Minibinder mutations against bacterial calpastatin

Target, bacterial calpastatin: MNDTFDLNRFIDAQRAVYPDVLEELRSGRKRSHWMWFIFPQLAGLGHSETARFYAISGAAEATAYLNNPLLGARLLECTRTVLEHSGQSAKAMFGTPDDMKLRSCTTLFANVAPEQMCFQQVLDRFFHGDSDEKTIALLEHPL

Starting binder, 64 residues: MRRRNDDDDYWDLEAEEREEEEMLAELRARLARRLRRGDLDDPDIEAFLRLIRFLERNPARRRR

A model of the two together, with the target as the first chain:
């Protein structure tokens, strides 16, 4: 296959739900379950089979995700939509633990693509500038 | 840097398995509504079914 990381797993999952995801984010309240394949997290954090299946294996996969014309554009769109609701807390918008999944995801992508300011902006505005320490540690010491 | 990793408290297998069960129910309901409307093409149906079947193959879901 030409997809070294099997990024199609994200495209397939998102095909089912993406318009609903964007509607929920624009409303400022997540109402259904889609975090694992819309705001993916680095491998080594989640425990279930689904969490592991959608986990990003490392910096190279995160870079490939952002460079994918569909997935990269969608992640930026979703992240910028979150930033439009900076007057709410991440907990109010996503609930727990999905607020912490957002922090983990934006920590990962801020690390691999610092030129994309929106990821650090989420950390600054919703998480007091605090990165997800476990994500940073896993990036420094890959599985 | 924090002295404790508070993120360990959020990564809980049992909670993740509940999320998967709820996602499965949401997907089934969403697929059924879209089929009744007749507004899905074959790739959309295949995407729903692939994700639903992926979630269904987890035996831990049946022991609730």
């Amino acid at each position: 296959m030409n997809d070294t990381f099997d990024l199609n797993r994200f495209i397939d999952a998102q095909r089912a739900v993406y318009p609903d995801v964007l509607e929920e984010l624009r409303s400022g309240r997540k109402r259904s379950h889609w975090m694992w394949f819309i705001f993916p997290q680095l491998a080594g954090l989640g425990h279930s089979e689904t969490a592991r299946f959608y986990a990003i294996s490392g910096a190279a996969e995160a870079t490939a995700y952002l460079n994918n014309p569909l997935l990269g554009a969608r992640l930026l769109e979703c992240t910028r939509t979150v930033l439009e609701h900076s007057g709410q807390s991440a907990k109010a918008m996503f609930g727990t633990p999905d607020d912490m999944k957002l922090r983990s995801c934006t920590t990962l992508f801020a690390n691999v693509a610092p030129e994309q300011m929106c990821f650090q902006q989420v950390l600054d505005r919703f998480f007091h500038g605090d990165s997800d320490e476990k994500t940073i540690a896993l990036l420094e010491h890959p599985l | 840097m924090r002295r404790r990793n508070d993120d360990d408290d959020y990564w809980d297998l049992e909670a993740e398995e509940r999320e998967e069960e709820e996602m499965l129910a949401e997907l089934r309901a969403r697929l059924a509504r879209r089929l009744r409307r007749g507004d899905l093409d074959d790739p959309d149906i295949e995407a729903f079914l692939r994700l639903i079947r992926f979630l269904e193959r987890n035996p831990a879901r049946r022991r609730r």

The binder's first helix lay along the target loops carrying Ser32 to Phe37 and Gly46 to Ser48. Its second helix faced target Asp12 to Ala16 and Glu49 to Phe53, and its N-terminal loop reached toward target Met100 and Lys101. All structures and binding changes were computational predictions, with no measurement to confirm them. Each variant was compared with the parent sequence, the best design up to that point. Mutations always refer to the binder.

The first variant, Arg50Pro/Leu55Gln, replaced an arginine paired with target Asp12 and a leucine resting against target Thr50. The predicted effect was strongly negative, and the binder could not be placed with confidence. Proline may have disrupted the second helix, though the glutamine could also have contributed.

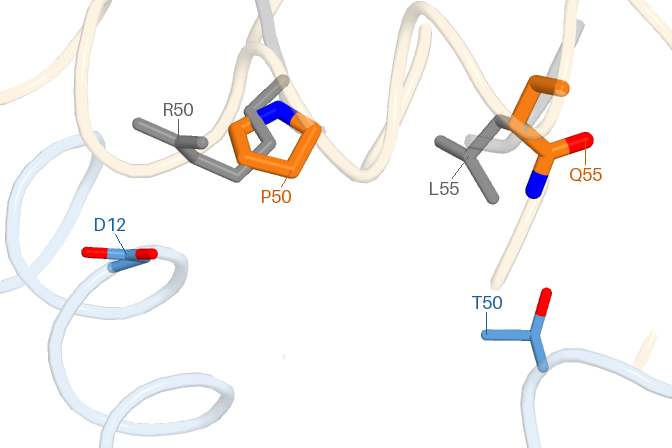
Arg50Pro/Leu55Gln laid onto the parent's pose near target Asp12 and Thr50, with old side chains gray, new ones orange and target residues blue. Only one of the repeated predictions is pictured each time, with dashes for its possible hydrogen bonds; the description keeps to bonds found in a majority of the models.

Glu16Leu/Glu26Asp changed two glutamates. Glu16 had hydrogen-bonded to the backbone of target His47 and Ser48 and to the Ser48 side chain, and Glu26 to target His33. This pair had a large negative predicted effect. Asp26 kept its hydrogen bonds, whereas Leu16 only leaned against target Trp36 and Ser48. A hydrocarbon side chain cannot accept hydrogen bonds, so position 16 was the likelier cause.

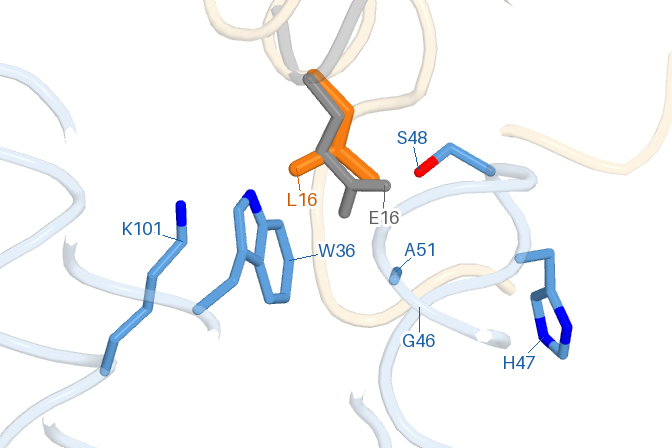
Glu16Leu beside target Trp36, Gly46, His47 and Ser48.

In Trp11Tyr/Asp12Asn, the tryptophan had sat among target Gln41, Leu45, Gly46, Lys101 and Ser104, while the aspartate grazed target His47. The predicted effect was positive, and this variant became the parent sequence. Tyr11 retained contact with target Leu45 and Lys101, kept the backbone hydrogen bond to His47 and added a hydrogen bond to Ser104. Asn12 remained peripheral. A ring tipped with a hydroxyl plausibly suited this partly polar pocket, although neither mutation was tried alone.

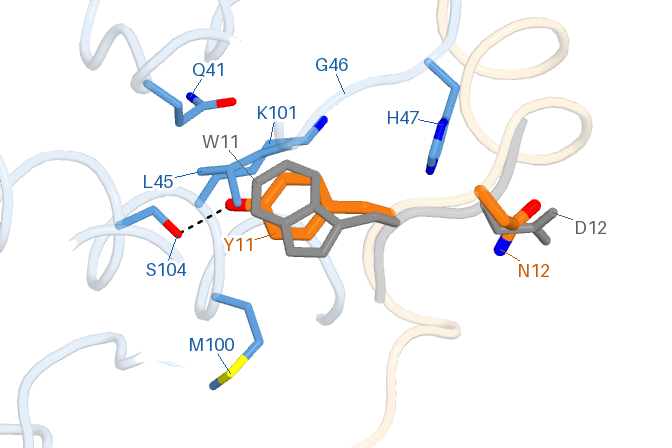
Trp11Tyr/Asp12Asn with target Leu45, His47, Lys101 and Ser104.

Leu13Met/Met23Phe altered a leucine lying against target His47 and Ser48 and a methionine nestled among target His33, Trp36 and Phe37. The predicted effect was strongly negative. Met13 only brushed target His47, and Phe23 kept the methionine's partners, but binder Glu16 lost contact with target Trp36. The rigid ring may have crowded its neighbours, or the loss of the leucine's packing may have mattered more.

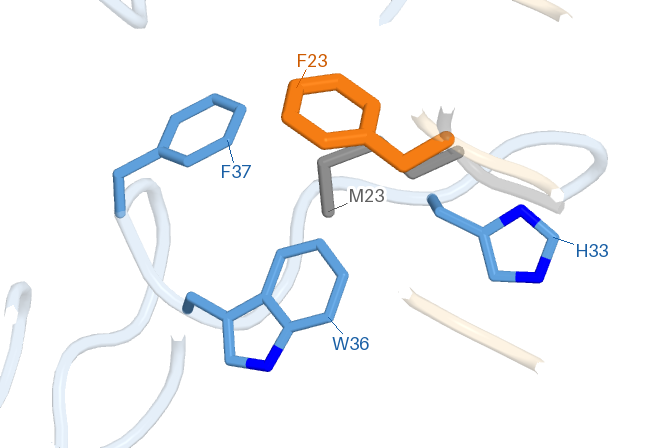
Met23Phe among target His33, Trp36 and Phe37.

Tyr11Asn/Leu55Asn removed the ring beside target Leu45, Lys101 and Ser104, along with a leucine that now only skimmed target Thr50. A large negative effect was predicted. Asn55 hydrogen-bonded to target Thr50, but Asn11 kept only the backbone bond to target His47. Asparagine was probably too small to fill the tyrosine's pocket.

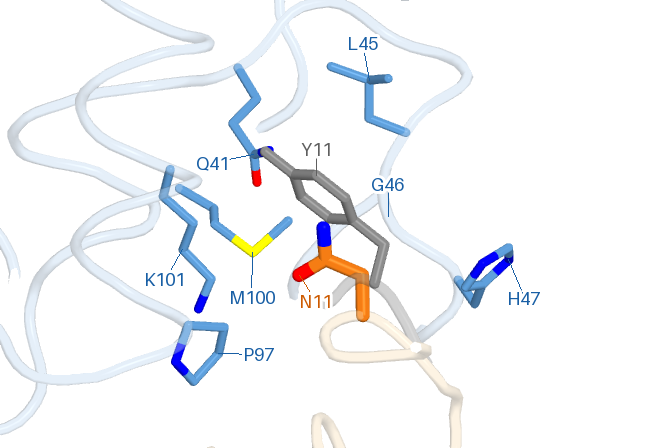
Tyr11Asn near target Leu45, His47 and Lys101.

Next came Glu19Tyr/Leu27Ile. Glu19 had touched target His33 and Trp36 and formed a salt bridge with Lys101, despite lying near the like-charged Asp98. Leu27 had been in faint contact with target Val17. The predicted effect was negative. Ile27 stayed marginal, and Tyr19 hydrogen-bonded to target Asp98 and the Met35 backbone. These gains apparently did not offset losing the salt bridge and binder Glu20's hydrogen bonds to target Ser48 and the Thr50 backbone.

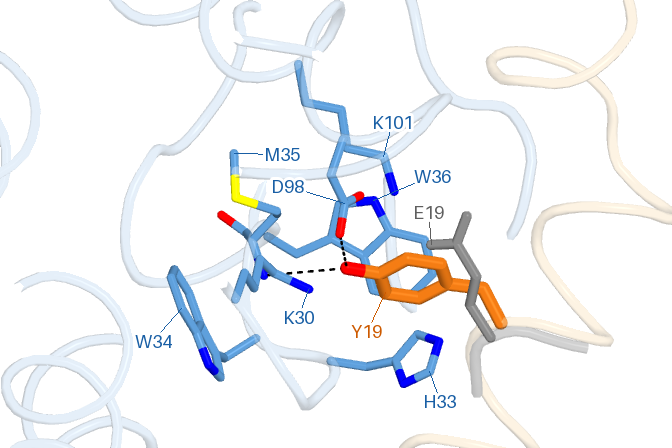
Glu19Tyr with target His33, Met35, Trp36, Asp98 and Lys101.

Leu13His/Leu27Trp put rings in place of the leucine beside target His47 and Ser48 and the one near target Val17. Here the predicted effect was negative. His13 kept the same partners and Trp27 reached target Val17 and Phe37, while binder Tyr10 lost contact with target Thr96 and Pro97. The added bulk may have shifted the binder, but the contacts gave no clear explanation.

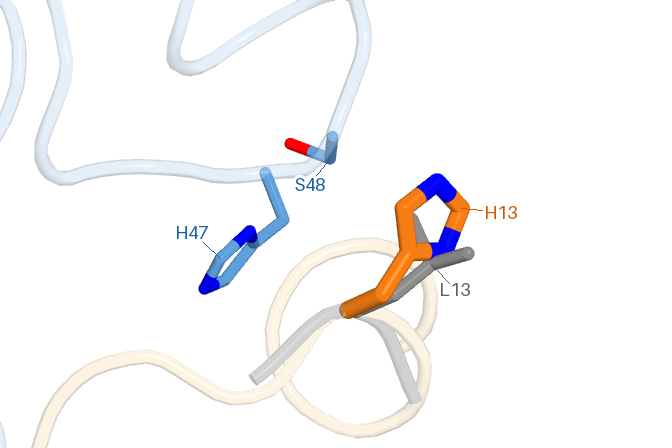
Leu13His beside target His47 and Ser48.

Met23Leu/Asn58Gln replaced the methionine among target His33, Trp36 and Phe37 and an asparagine hydrogen-bonded to target Thr50. The predicted effect was neutral, so the parent sequence was retained. Leu23 touched only target His33, and Gln58 made just glancing contact with the target. Neither the methionine's full reach nor the asparagine's hydrogen bond seemed essential.

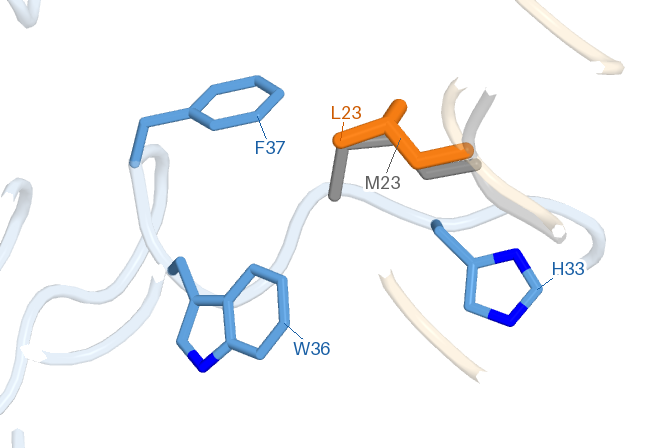
Met23Leu near target His33, Trp36 and Phe37.

Asp44Glu/Pro59Val changed an aspartate salt-bridged to target Arg15 and a proline against target Glu49. With a positive predicted effect, this variant became the new parent sequence. Glu44 hardly met target Arg15, and Val59 had no stable partner. However, binder Arg61 gained a salt bridge to target Glu49, and binder Leu55 settled against target Thr50. Removing the proline may have let the end of the helix sit better, though the two mutations were not separated.

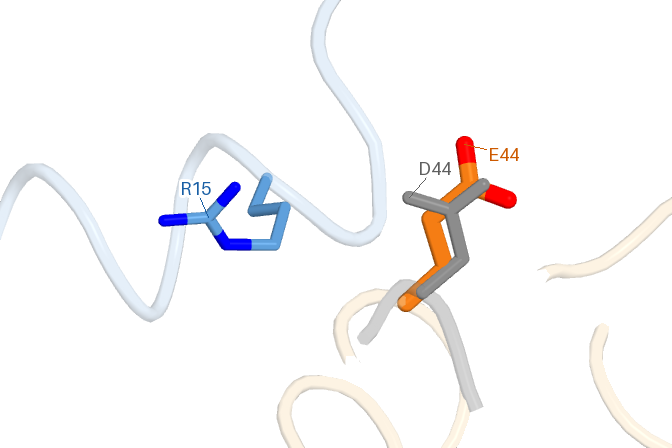
Asp44Glu beside target Arg15.

Asn5Phe/Ala47Ser involved a loop asparagine with no lasting target contact and an alanine against target Arg15. The predicted effect was neutral, and neither mutation was kept. Phe5 found no partner, while Ser47 hydrogen-bonded to target Asp12 and Arg15. Such bonds to charged surface residues may do little more than replace bonds to water.

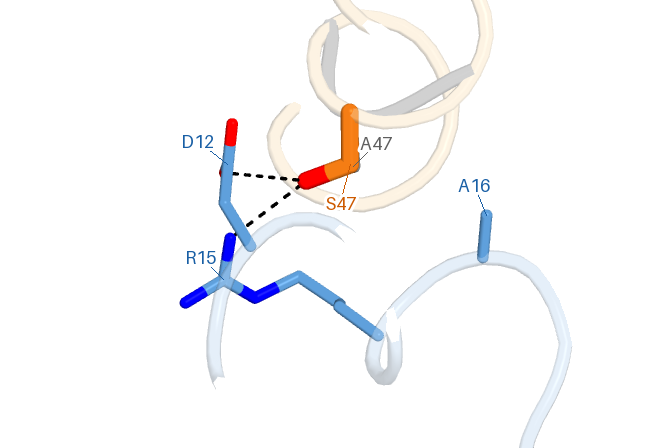
Ala47Ser with target Asp12, Arg15 and Ala16.

Arg4Leu/Glu16Phe removed an arginine paired with target Glu133 and the glutamate bonded to target His47 and Ser48. The predicted effect was negative and large. Leu4 made no steady contact. Phe16 lay against target Gly46 to Ser48 and Lys101 without hydrogen bonds, and binder Tyr11 lost its backbone bond to target His47. Packing seemed a poor substitute for the carboxylate, although the lost salt bridge may have added to the cost.

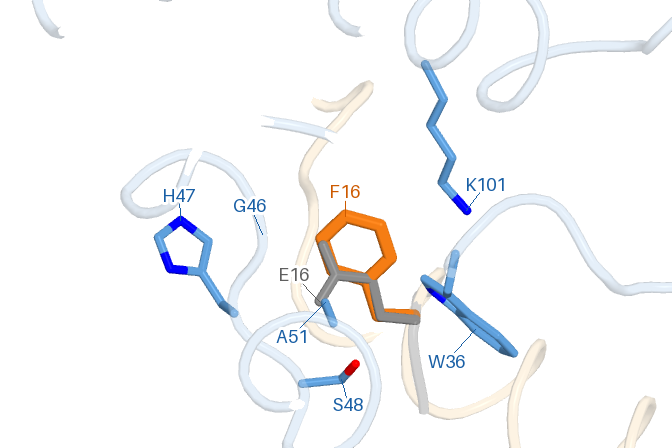
Glu16Phe against target Gly46, His47, Ser48 and Lys101.

Glu16Ser/Glu26Asn substituted shorter, uncharged residues for the glutamates bonded to target His47 and Ser48 and to target His33, respectively. The predicted effect was strongly negative. Both new side chains made only slight contact, and binder Tyr11 and Glu20 also lost hydrogen bonds. Polarity alone appeared insufficient, with reach and charge probably needed too.

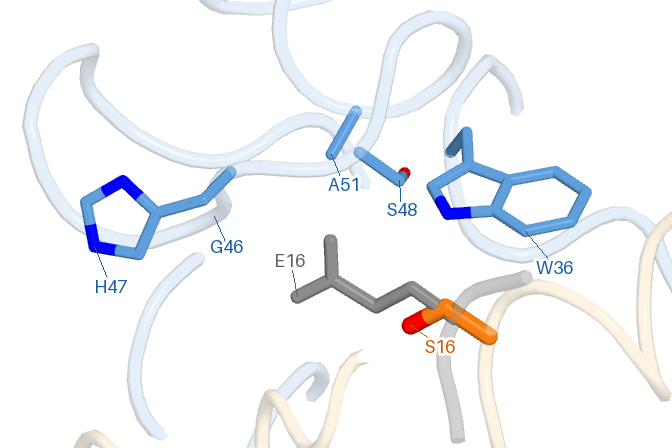
Glu16Ser near target Trp36, His47 and Ser48.

In Glu22Tyr/Glu26Tyr, both original glutamates had hydrogen-bonded to target His33. The prediction showed a large negative effect. Tyr22 still touched that histidine and Tyr26 hydrogen-bonded to target Asp20, but neither formed a hydrogen bond with His33. The histidine and its backbone probably suited carboxylates better than bulky rings.

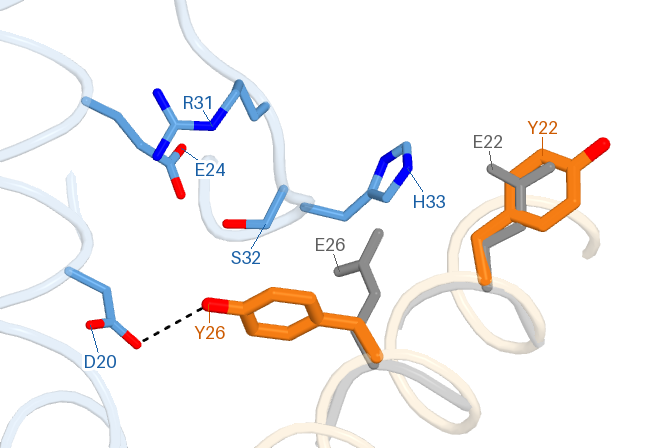
Glu22Tyr/Glu26Tyr around target Asp20, Ser32 and His33.

Asn5Phe/Pro43Ala changed the unengaged loop asparagine and a proline at the fringe of target Arg15. The predicted effect was negligible, and the parent sequence stood. Phe5 stayed free and Ala43 stayed marginal, as might be expected outside the main interface. Binder Glu26 lost a hydrogen bond to target His33 at no evident cost.

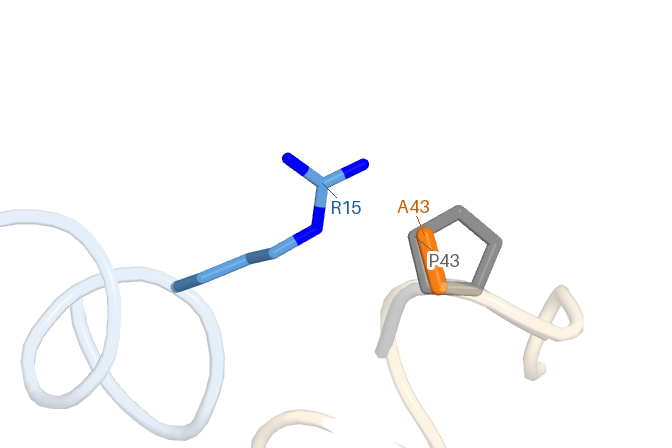
Pro43Ala near target Arg15.

Asn5Phe/Asp8Gly altered two loop residues, neither with a stable target partner. Its predicted effect was neutral, so it was not carried forward. Gly8 remained unengaged, but this time Phe5 lay against target Met100, Arg103 and Phe127. Since that contact was absent from the other Phe5 variants, it probably reflected a mobile tail.

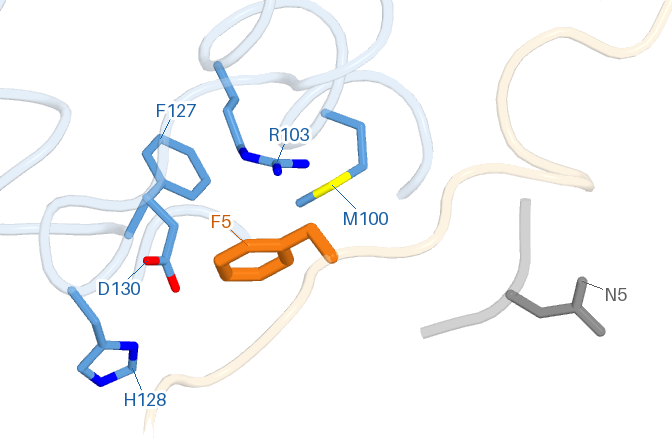
Asn5Phe near target Met100, Arg103 and Phe127, with the old binder laid onto the new pose.

Tyr10Arg/Glu19Trp replaced a tyrosine against target Met100 and the glutamate paired with target Lys101. A strongly negative effect was predicted. Arg10 gained a hydrogen bond to target Ser104 and a salt bridge to Asp132, whereas Trp19 touched only target His33. Binder Tyr11 lost its backbone bond to target His47, and binder Glu16 lost packing against target Gly46 and His47. The new outer contacts apparently could not make up for a disturbed centre.

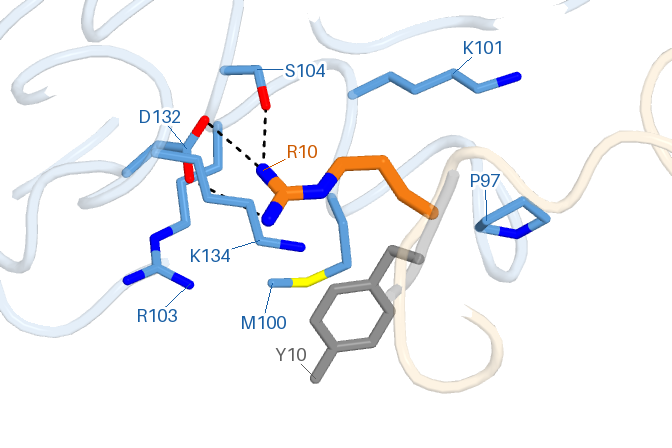
Tyr10Arg with target Pro97, Met100, Lys101, Ser104 and Asp132.

Met23Thr/Phe54Ile shrank the methionine among target His33, Trp36 and Phe37 and a phenylalanine spanning target Thr50, Phe53 and Tyr54. The predicted effect was negative. Thr23 no longer reached target Phe37, and Ile54 touched only target Phe53. Because leucine at 23 had been tolerated with fewer partners, the cause was more likely the missing ring at 54, or threonine's polarity and poor fit in a helix.

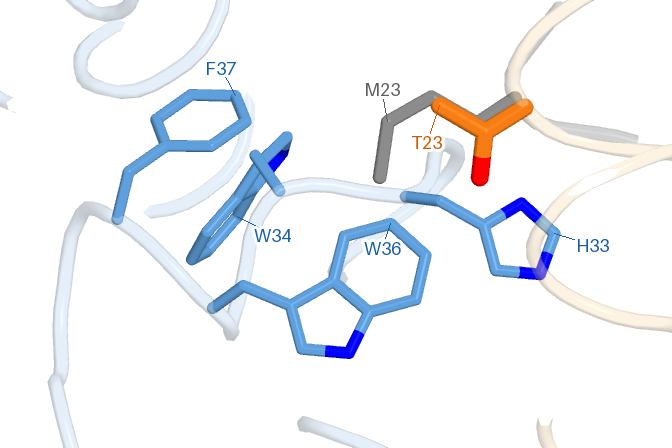
Met23Thr near target His33, Trp36 and Phe37.

Glu19His/Arg50Asn changed the residues salt-bridged to target Lys101 and Asp12, respectively. For this pair the predicted effect was negative. His19 rested against target His33, Trp36 and Pro97, and Asn50 had no steady partner. Both salt bridges were gone, a likely reason, though their separate shares were unknown.

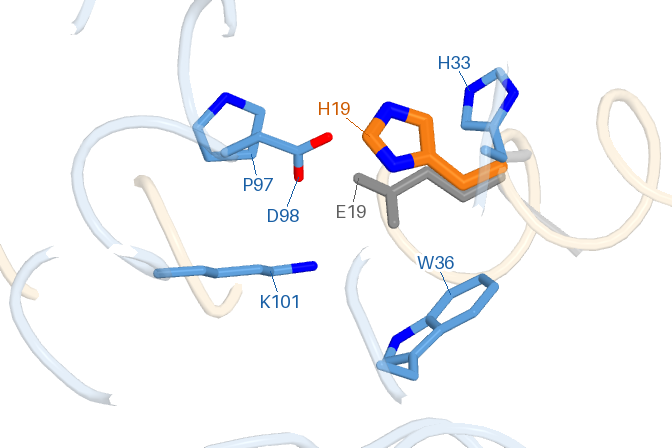
Glu19His with target His33, Trp36, Pro97 and Lys101.

The best design overall carried Trp11Tyr/Asp12Asn/Asp44Glu/Pro59Val. Its predicted improvement over the starting binder was large, and its interface was modelled with confidence.

Final binder: MRRRNDDDDYYNLEAEEREEEEMLAELRARLARRLRRGDLDDPEIEAFLRLIRFLERNVARRRR

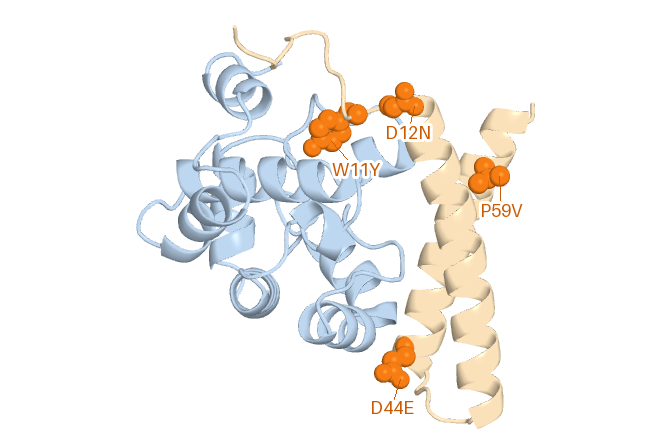
The final complex, with the target pale blue, the binder pale orange and side chains that differ from the start shown as orange spheres.

The predictions favored acidic side chains along the binder's first helix. The clearest case was Glu16, hydrogen-bonded to target His47 and Ser48, since every variant replacing it fared much worse. They also favored keeping Glu19 opposite target Lys101 and carboxylates at 22 and 26 around target His33. Glu20, bonded to target Ser48 and Thr50, was never varied. Because mutations came in pairs, these assignments to single positions remain inferences.

Around those acids, the predictions favored tyrosine at binder position 11, leucine at 13 and a flexible, nonaromatic hydrophobic residue such as methionine or leucine at 23. On the second helix they favored Arg50 facing target Asp12, Phe54 against the target's aromatic patch, Leu55 beside target Thr50, and valine over proline at 59. Extra contacts from binder positions 5 and 47 brought no predicted gain. The changes to avoid were trading the first helix's glutamates for rings or uncharged side chains, shrinking Tyr11, and putting proline within the second helix.